Engineer: This site on the cytochrome b5 heme-binding domain of Xenopus tropicalis neuferricin mixes aromatic rings with polar and charged groups. A binder has to cover the rings without leaving buried polar atoms unpaired.

The target sequence is: GRLMSKEELSVYDGGPGSSGIYLAILGQVFDVHKGSKHYGPGGSYSFFAGKDASRAYMTGDFTEKGLVDDVTELSPLQMLHLHNWLSFYQQNYITIGKLT

The starting 90-residue minibinder is: MSEEAKKLIKEVKEYLEKLKENDDLVPEIIDKIGRLADEEYYDEAIELAEEYIKKLKEMDQNDELTKSQIKFAKGELKMVKKMKEEAEKQ

Predicted starting complex, target first:
């Protein structure tokens, strides 16, 4: 799979000039263009476009500060549940690669 | 109301009845509520999000996962309400 930096990921935000809509969960990057009604401009999950959603799925903080990969404070049960989200994306969307 | 929207509502309600025993249903619940909102069924999405929060509040409030689920669900509810407000300006 492709290795991608967070800076590269941020380009895939579905905005003008972007080449697509990607997001990351637990270090894995997904192409979510099939869900563009969700993740594209105006969609219910548009704040995830081009971002890491790992922390925000547990905090509900969709601001720039909350859309980060830092999950160090999460309990083992919270991490297990975050893996349920990872599985959901693996089942429904195309895996692009991994964040560096 | 479209047939897809009717199916989404039915499925969310069924999953909410099973939530206490099946927390792996949470991604499906959240996704389907978002799909309703994306299709402009705002009132229905809001009602289901509120029902989901109510179900979570009936669970152990000292449990950190339950607290996190409530936080995210409130964020989703707020987002759907914002989408409805924006649509009403048009």
């Amino acid at each position: 799979g492709r290795l991608m930096s967070k800076e590269e990921l941020s380009v895939y935000d579905g905005g003008p000039g972007s080449s697509g809509i990607y997001l990351a969960i637990l270090g894995q990057v997904f192409d979510v263009h099939k869900g563009s009604k969700h993740y594209g401009p105006g969609g219910s999950y548009s704040f995830f476009a081009g971002k890491d959603a790992s922390r925000a799925y547990m905090t509900g903080d969709f601001t720039e500060k909350g859309l980060v990969d830092d999950v160090t404070e999460l309990s083992p049960l919270q991490m297990l549940h975050l893996h349920n989200w990872l599985s959901f994306y693996q089942q429904n969307y195309i895996t692009i690669g991994k964040l560096t | 109301m479209s047939e897809e929207a009717k199916k989404l509502i039915k499925e969310v309600k069924e999953y909410l009845e099973k939530l206490k025993e099946n927390d792996d249903l949470v991604p499906e619940i959240i996704d389907k509520i978002g799909r309703l909102a994306d299709e402009e069924y705002y009132d229905e999405a809001i009602e289901l999000a509120e029902e989901y929060i109510k179900k979570l509040k009936e669970m152990d409030q000292n449990d950190e996962l339950t607290k996190s689920q409530i936080k995210f669900a409130k964020g989703e509810l707020k987002m759907v309400k914002k989408m409805k407000e924006e649509a009403e300006k048009q």

Analyst: Binder helix 2 lies against target His38, Ser44, Trp85 and Phe88, while helix 4 meets target Met58, Phe62 and Gln78. All structures and binding effects here are computed, not measured.

Engineer: What does Asp23Gln/Asp24Ser do in helix 2?

Analyst: Predicted binding is stronger, and both substitutions are kept. Before and after, position 23 only grazes target His81 and Asn84, and position 24 grazes Asn84. Removing two negative charges may help, but the contacts don't explain the gain.

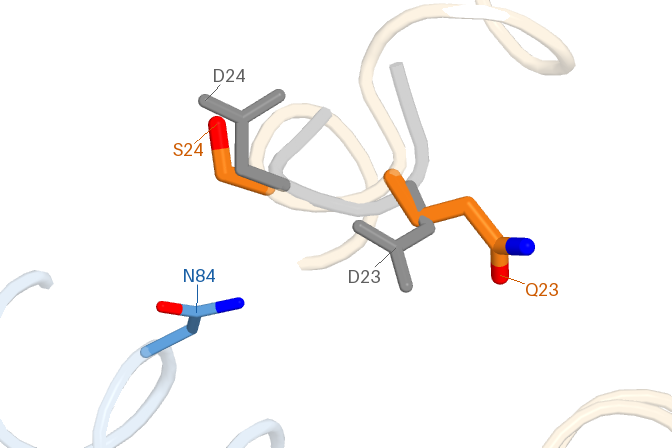
Asp23Gln/Asp24Ser near target Asn84, with old side chains gray, new ones orange and target residues blue. Here and below, any dashes link polar atoms that lie close in one sampled model; only those that persist from model to model count as bonds in the text.

Engineer: And adding Ile30Trp/Glu64Leu?

Analyst: Predicted affinity is far lower, with no reliable placement of the binder. Ile30 sits against target Tyr45 and Trp85, whereas Glu64 hardly reaches the target. An indole may be too bulky between those rings, though the two substitutions aren't separated.

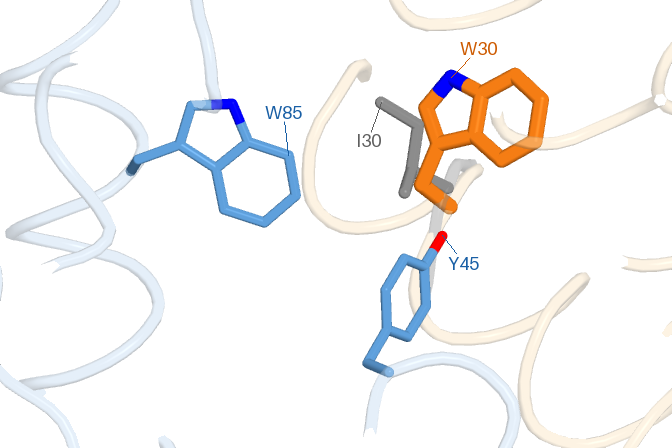
Ile30Trp overlaid on the earlier pose, beside target Tyr45 and Trp85.

Engineer: What about Asp38Tyr in helix 2?

Analyst: It is a much poorer predicted binder, and its position is uncertain. Asp38 hydrogen-bonds to target His38 and to both the side chain and backbone of target Ser44. A large phenol probably cannot reproduce that compact network.

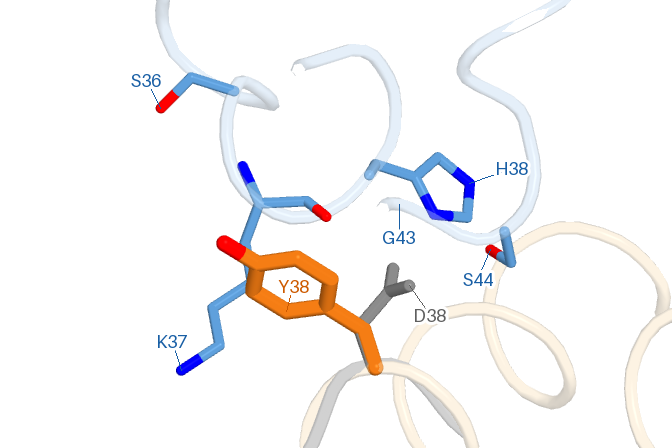
Asp38Tyr overlaid on the earlier pose, with target Lys37, His38 and Ser44.

Engineer: How does Gln23His/Pro27Asp fare?

Analyst: The modelled interaction gets far weaker, leaving no trustworthy pose. Binder Gln23 is peripheral, but Pro27 nestles against target Asn84, Trp85 and Phe88. Putting a charge against those aromatic rings is the likelier cost, although histidine could contribute.

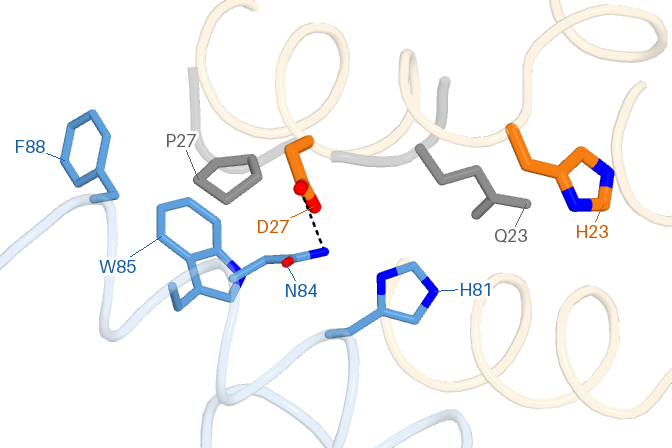
Gln23His/Pro27Asp with target His81, Asn84, Trp85 and Phe88.

Engineer: What happens with Ile30Gln/Asp31Gly?

Analyst: Predicted binding is much weaker, and the binder sits differently. Gln30 touches target His81 and hydrogen-bonds to Trp85, replacing isoleucine's contacts with Tyr45 and Trp85. Gly31 only brushes target Met58, losing aspartate's hydrogen bond to His38 and contact with Phe88. Glycine may also loosen the helix, but neither substitution is isolated.

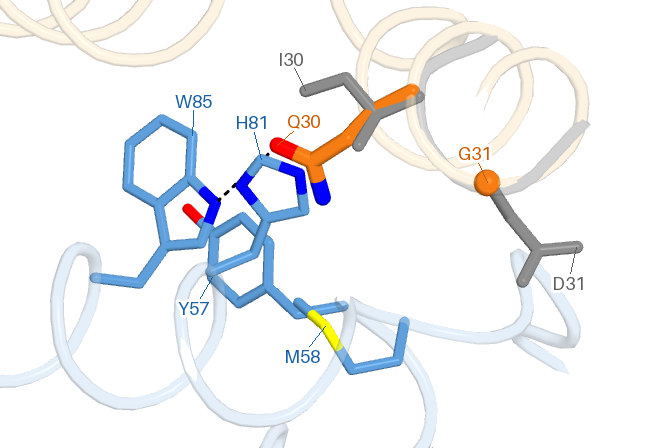
Ile30Gln/Asp31Gly with the old binder overlaid on the new pose, near target Met58, His81 and Trp85.

Engineer: And Phe72Ile, in helix 4?

Analyst: It is predicted to destabilize the complex greatly, and no clear pose emerges. Phe72 rests against target Tyr57 and Phe62. Isoleucine is also hydrophobic, but presumably lacks the reach and flat face that suit this aromatic cluster.

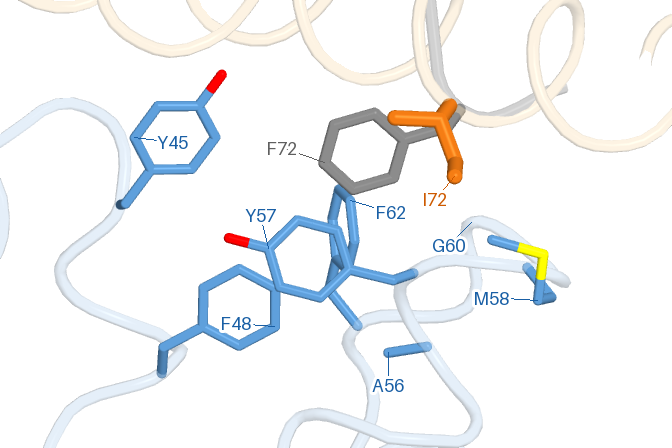
Phe72Ile overlaid on the earlier pose, among target Tyr45, Phe48, Tyr57 and Phe62.

Engineer: What does Glu64Thr/Ser68Met give?

Analyst: A far poorer predicted binder, without a dependable placement. Binder Glu64 makes little contact, but Ser68 hydrogen-bonds to target Gln78 and the backbone of Met58. Methionine removes the hydroxyl and needs more room, which may account for much of the pair's loss.

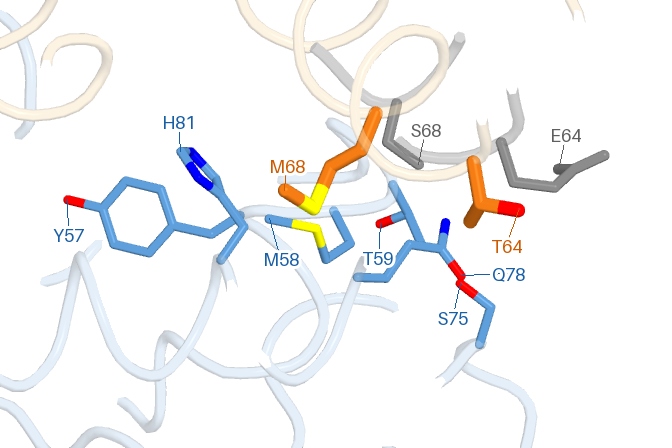
Glu64Thr/Ser68Met overlaid on the earlier pose, with target Met58, Ser75 and Gln78.

Engineer: How about Asp38Lys/Glu39Gly?

Analyst: Predicted affinity is much lower, and the pose is unresolved. The pair removes both the hydrogen-bonding carboxylate of binder Asp38 and the salt bridge from Glu39 to target Lys37. The new lysine might also repel Lys37.

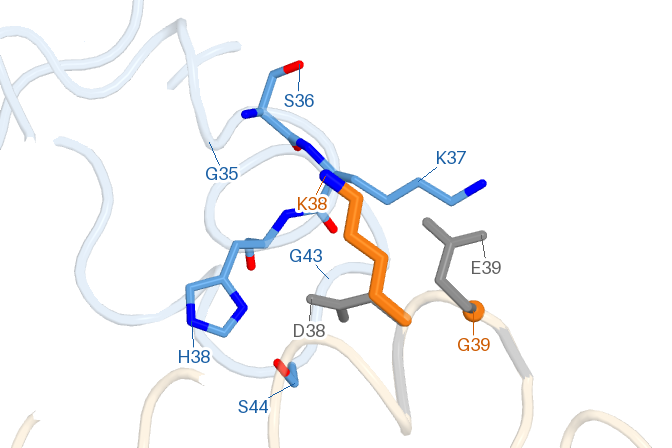
Asp38Lys/Glu39Gly overlaid on the earlier pose, with target Lys37, His38 and Ser44.

Engineer: And Met79Val, in helix 4?

Analyst: The modelled interaction gets stronger, making this the best design so far. Valine keeps methionine's contacts with target Ser44 and Phe47 and adds Phe62. Binder Arg35 and Glu76 also gain packing against target His38 and Tyr45, respectively, so the shorter side chain may let the surfaces settle closer.

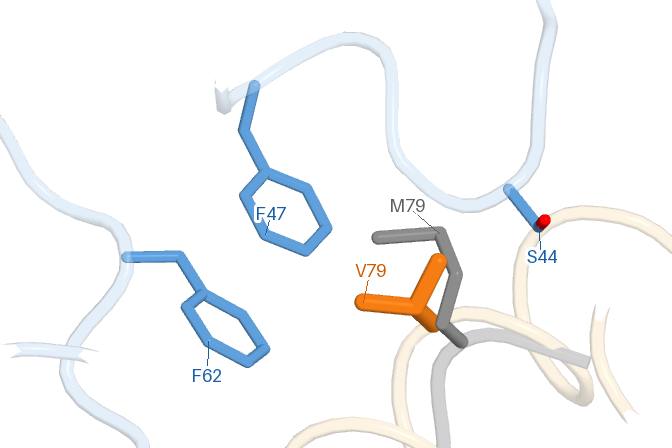
Met79Val with target Ser44, Phe47 and Phe62.

Engineer: On that design, what does Glu28Leu/Asp31Asn do?

Analyst: Predicted binding is far weaker, in a changed pose. Both original residues touch target Phe88, and Asp31 hydrogen-bonds to target His38. Instead, Leu28 meets target Gly60 and Asn31 bonds to the target's Met58 backbone. One or both acids may help set the orientation of helix 2.

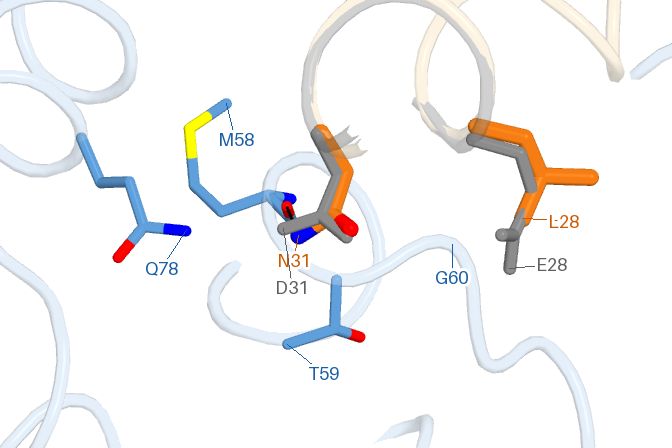
Glu28Leu/Asp31Asn with the old binder overlaid on the new pose, near target Met58 and Gly60.

Engineer: What about Ser68Lys?

Analyst: This design is a much poorer predicted binder and cannot be placed reliably. Serine's hydrogen bonds to target Met58 and Gln78 work at short range. Lysine, like methionine, is probably too long for that space.

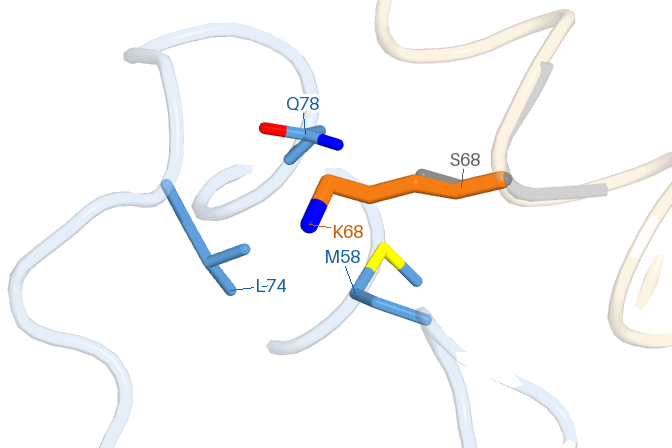
Ser68Lys overlaid on the earlier pose, with target Met58, Leu74 and Gln78.

Engineer: And Ser24Asp/Asp38Pro?

Analyst: The pair is predicted to destabilize the complex severely, with no settled pose. Asp24 merely restores a starting residue near target Asn84. Proline is the stronger suspect, since it cannot make aspartate's bonds to target His38 and Ser44 and tends to disrupt helices.

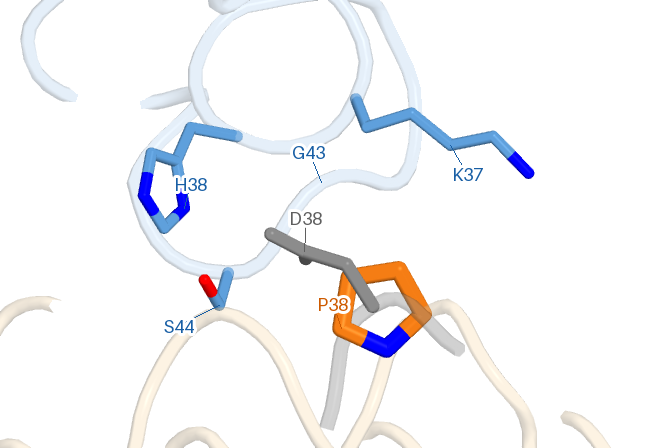
Asp38Pro overlaid on the earlier pose, with target Lys37, His38 and Ser44.

Engineer: How does Arg35Tyr/Leu65Ser compare?

Analyst: Predicted affinity is higher, and both carry forward. Tyr35 only skims target His38, which arginine packs against. Ser65 keeps leucine's contacts with target Leu77 and Gln78 but leaves His81. Binder Gln69 now meets that histidine, and Glu64 meets target Gln78. Helix 4 may seat better, though neither substitution can take sole credit.

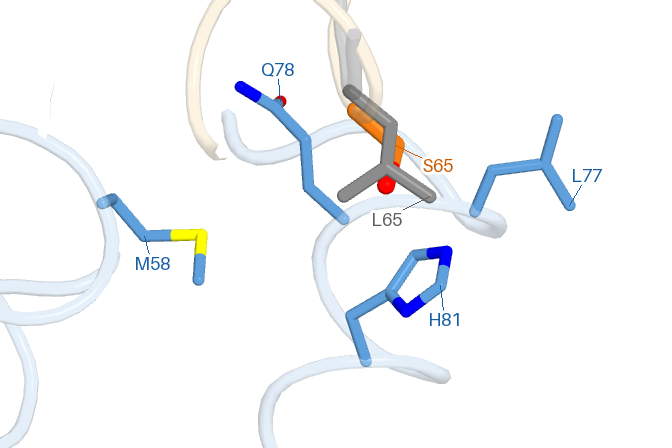
Leu65Ser with target Met58, Leu77, Gln78 and His81.

Engineer: What follows from Ser65Leu/Gln69Tyr?

Analyst: The modelled interaction gets weaker, so Ser65 and Gln69 stay. Leu65 trades target Gln78 for His81, which Tyr69 also touches, as glutamine does. Binder Glu64 loses its packing against Gln78, and Ser68 its bond to the target's Met58 backbone. The added bulk may nudge helix 4 away.

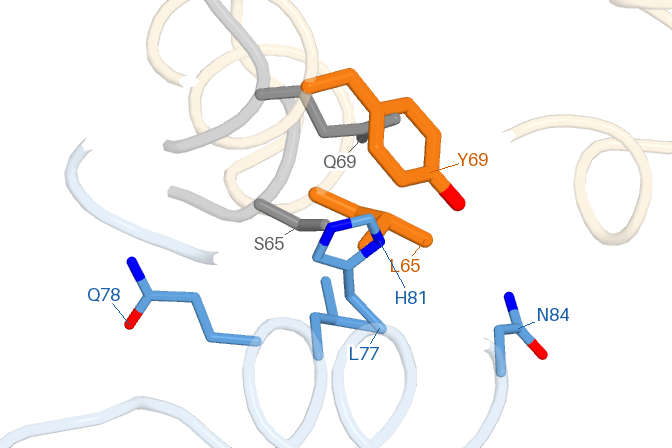
Ser65Leu/Gln69Tyr with target Leu77, Gln78, His81 and Asn84.

Engineer: And Ile30Gln/Tyr35Arg?

Analyst: It is a better predicted binder and becomes the best design so far. Gln30 keeps contact with target Trp85 but loses Tyr45, and Arg35 only grazes target His38 and Ser44. Binder Met83 gains target Gly43, while Asp38 swaps a bond to the His38 backbone for packing. These shifts don't clearly explain the gain, but they suggest that Ile30Gln/Asp31Gly suffers mainly from its glycine.

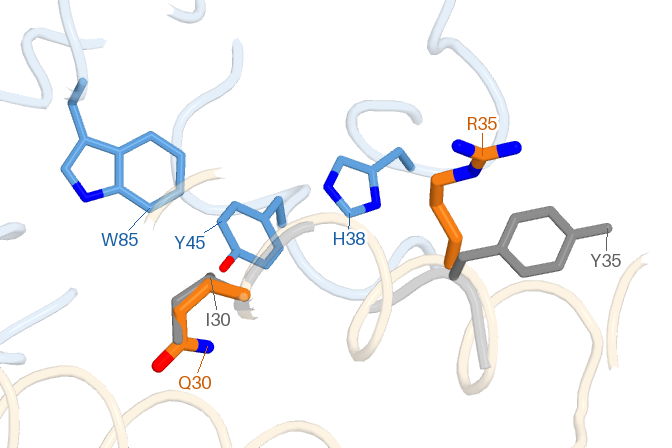
Ile30Gln/Tyr35Arg with target His38, Tyr45 and Trp85.

Engineer: What does Asp38Glu do?

Analyst: Predicted binding is far weaker, with no credible pose, so aspartate stays. Glutamate preserves the charge but adds a methylene. The hydrogen bonds to target His38 and Ser44 therefore seem to depend on exactly where the carboxylate sits.

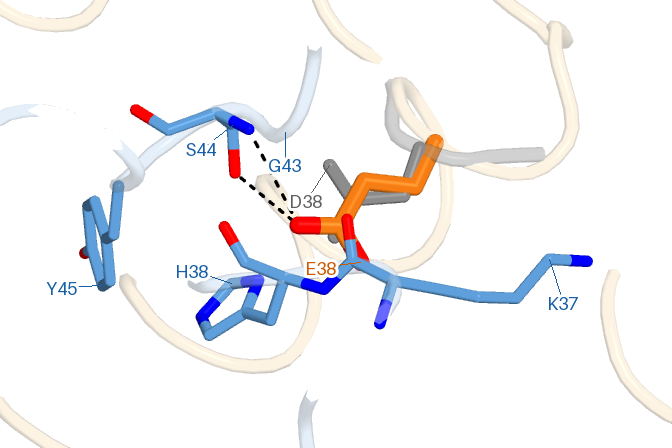
Asp38Glu overlaid on the earlier pose, with target Lys37, His38 and Ser44.

Engineer: Which design is best overall?

Analyst: The one carrying Asp23Gln/Asp24Ser/Ile30Gln/Leu65Ser/Met79Val, whose predicted affinity is far higher than the starting design's.

Its sequence is: MSEEAKKLIKEVKEYLEKLKENQSLVPEIQDKIGRLADEEYYDEAIELAEEYIKKLKEMDQNDESTKSQIKFAKGELKVVKKMKEEAEKQ

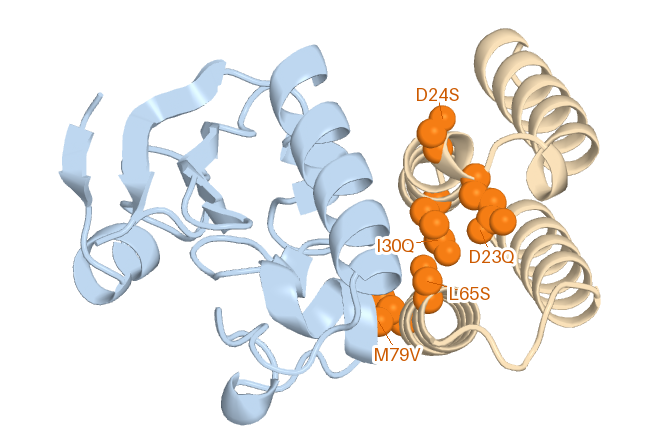
The final complex, with the target pale blue, the binder pale orange and side chains that differ from the start as orange spheres.

Engineer: So what does this target want from a binder?

Analyst: On helix 2, the predictions favor aspartate specifically at 38, bonding to target His38 and Ser44. They also favor Pro27 against target Trp85 and Phe88, acids at 28 and 31 beside Phe88, and Glu39 paired with target Lys37, though that evidence comes from double substitutions. Position 30 accepts isoleucine or glutamine.

On helix 4, they favor phenylalanine at 72 in the target's aromatic cluster, a small hydroxyl at 68 between target Met58 and Gln78, and compact valine at 79 against target Phe47 and Phe62. Serine at 65 with glutamine at 69 is preferred to the bulkier pair.

They argue against replacing Asp38, lengthening residue 68 or removing the ring at 72, and, less certainly, against a charge at 27, tryptophan at 30 or glycine at 31.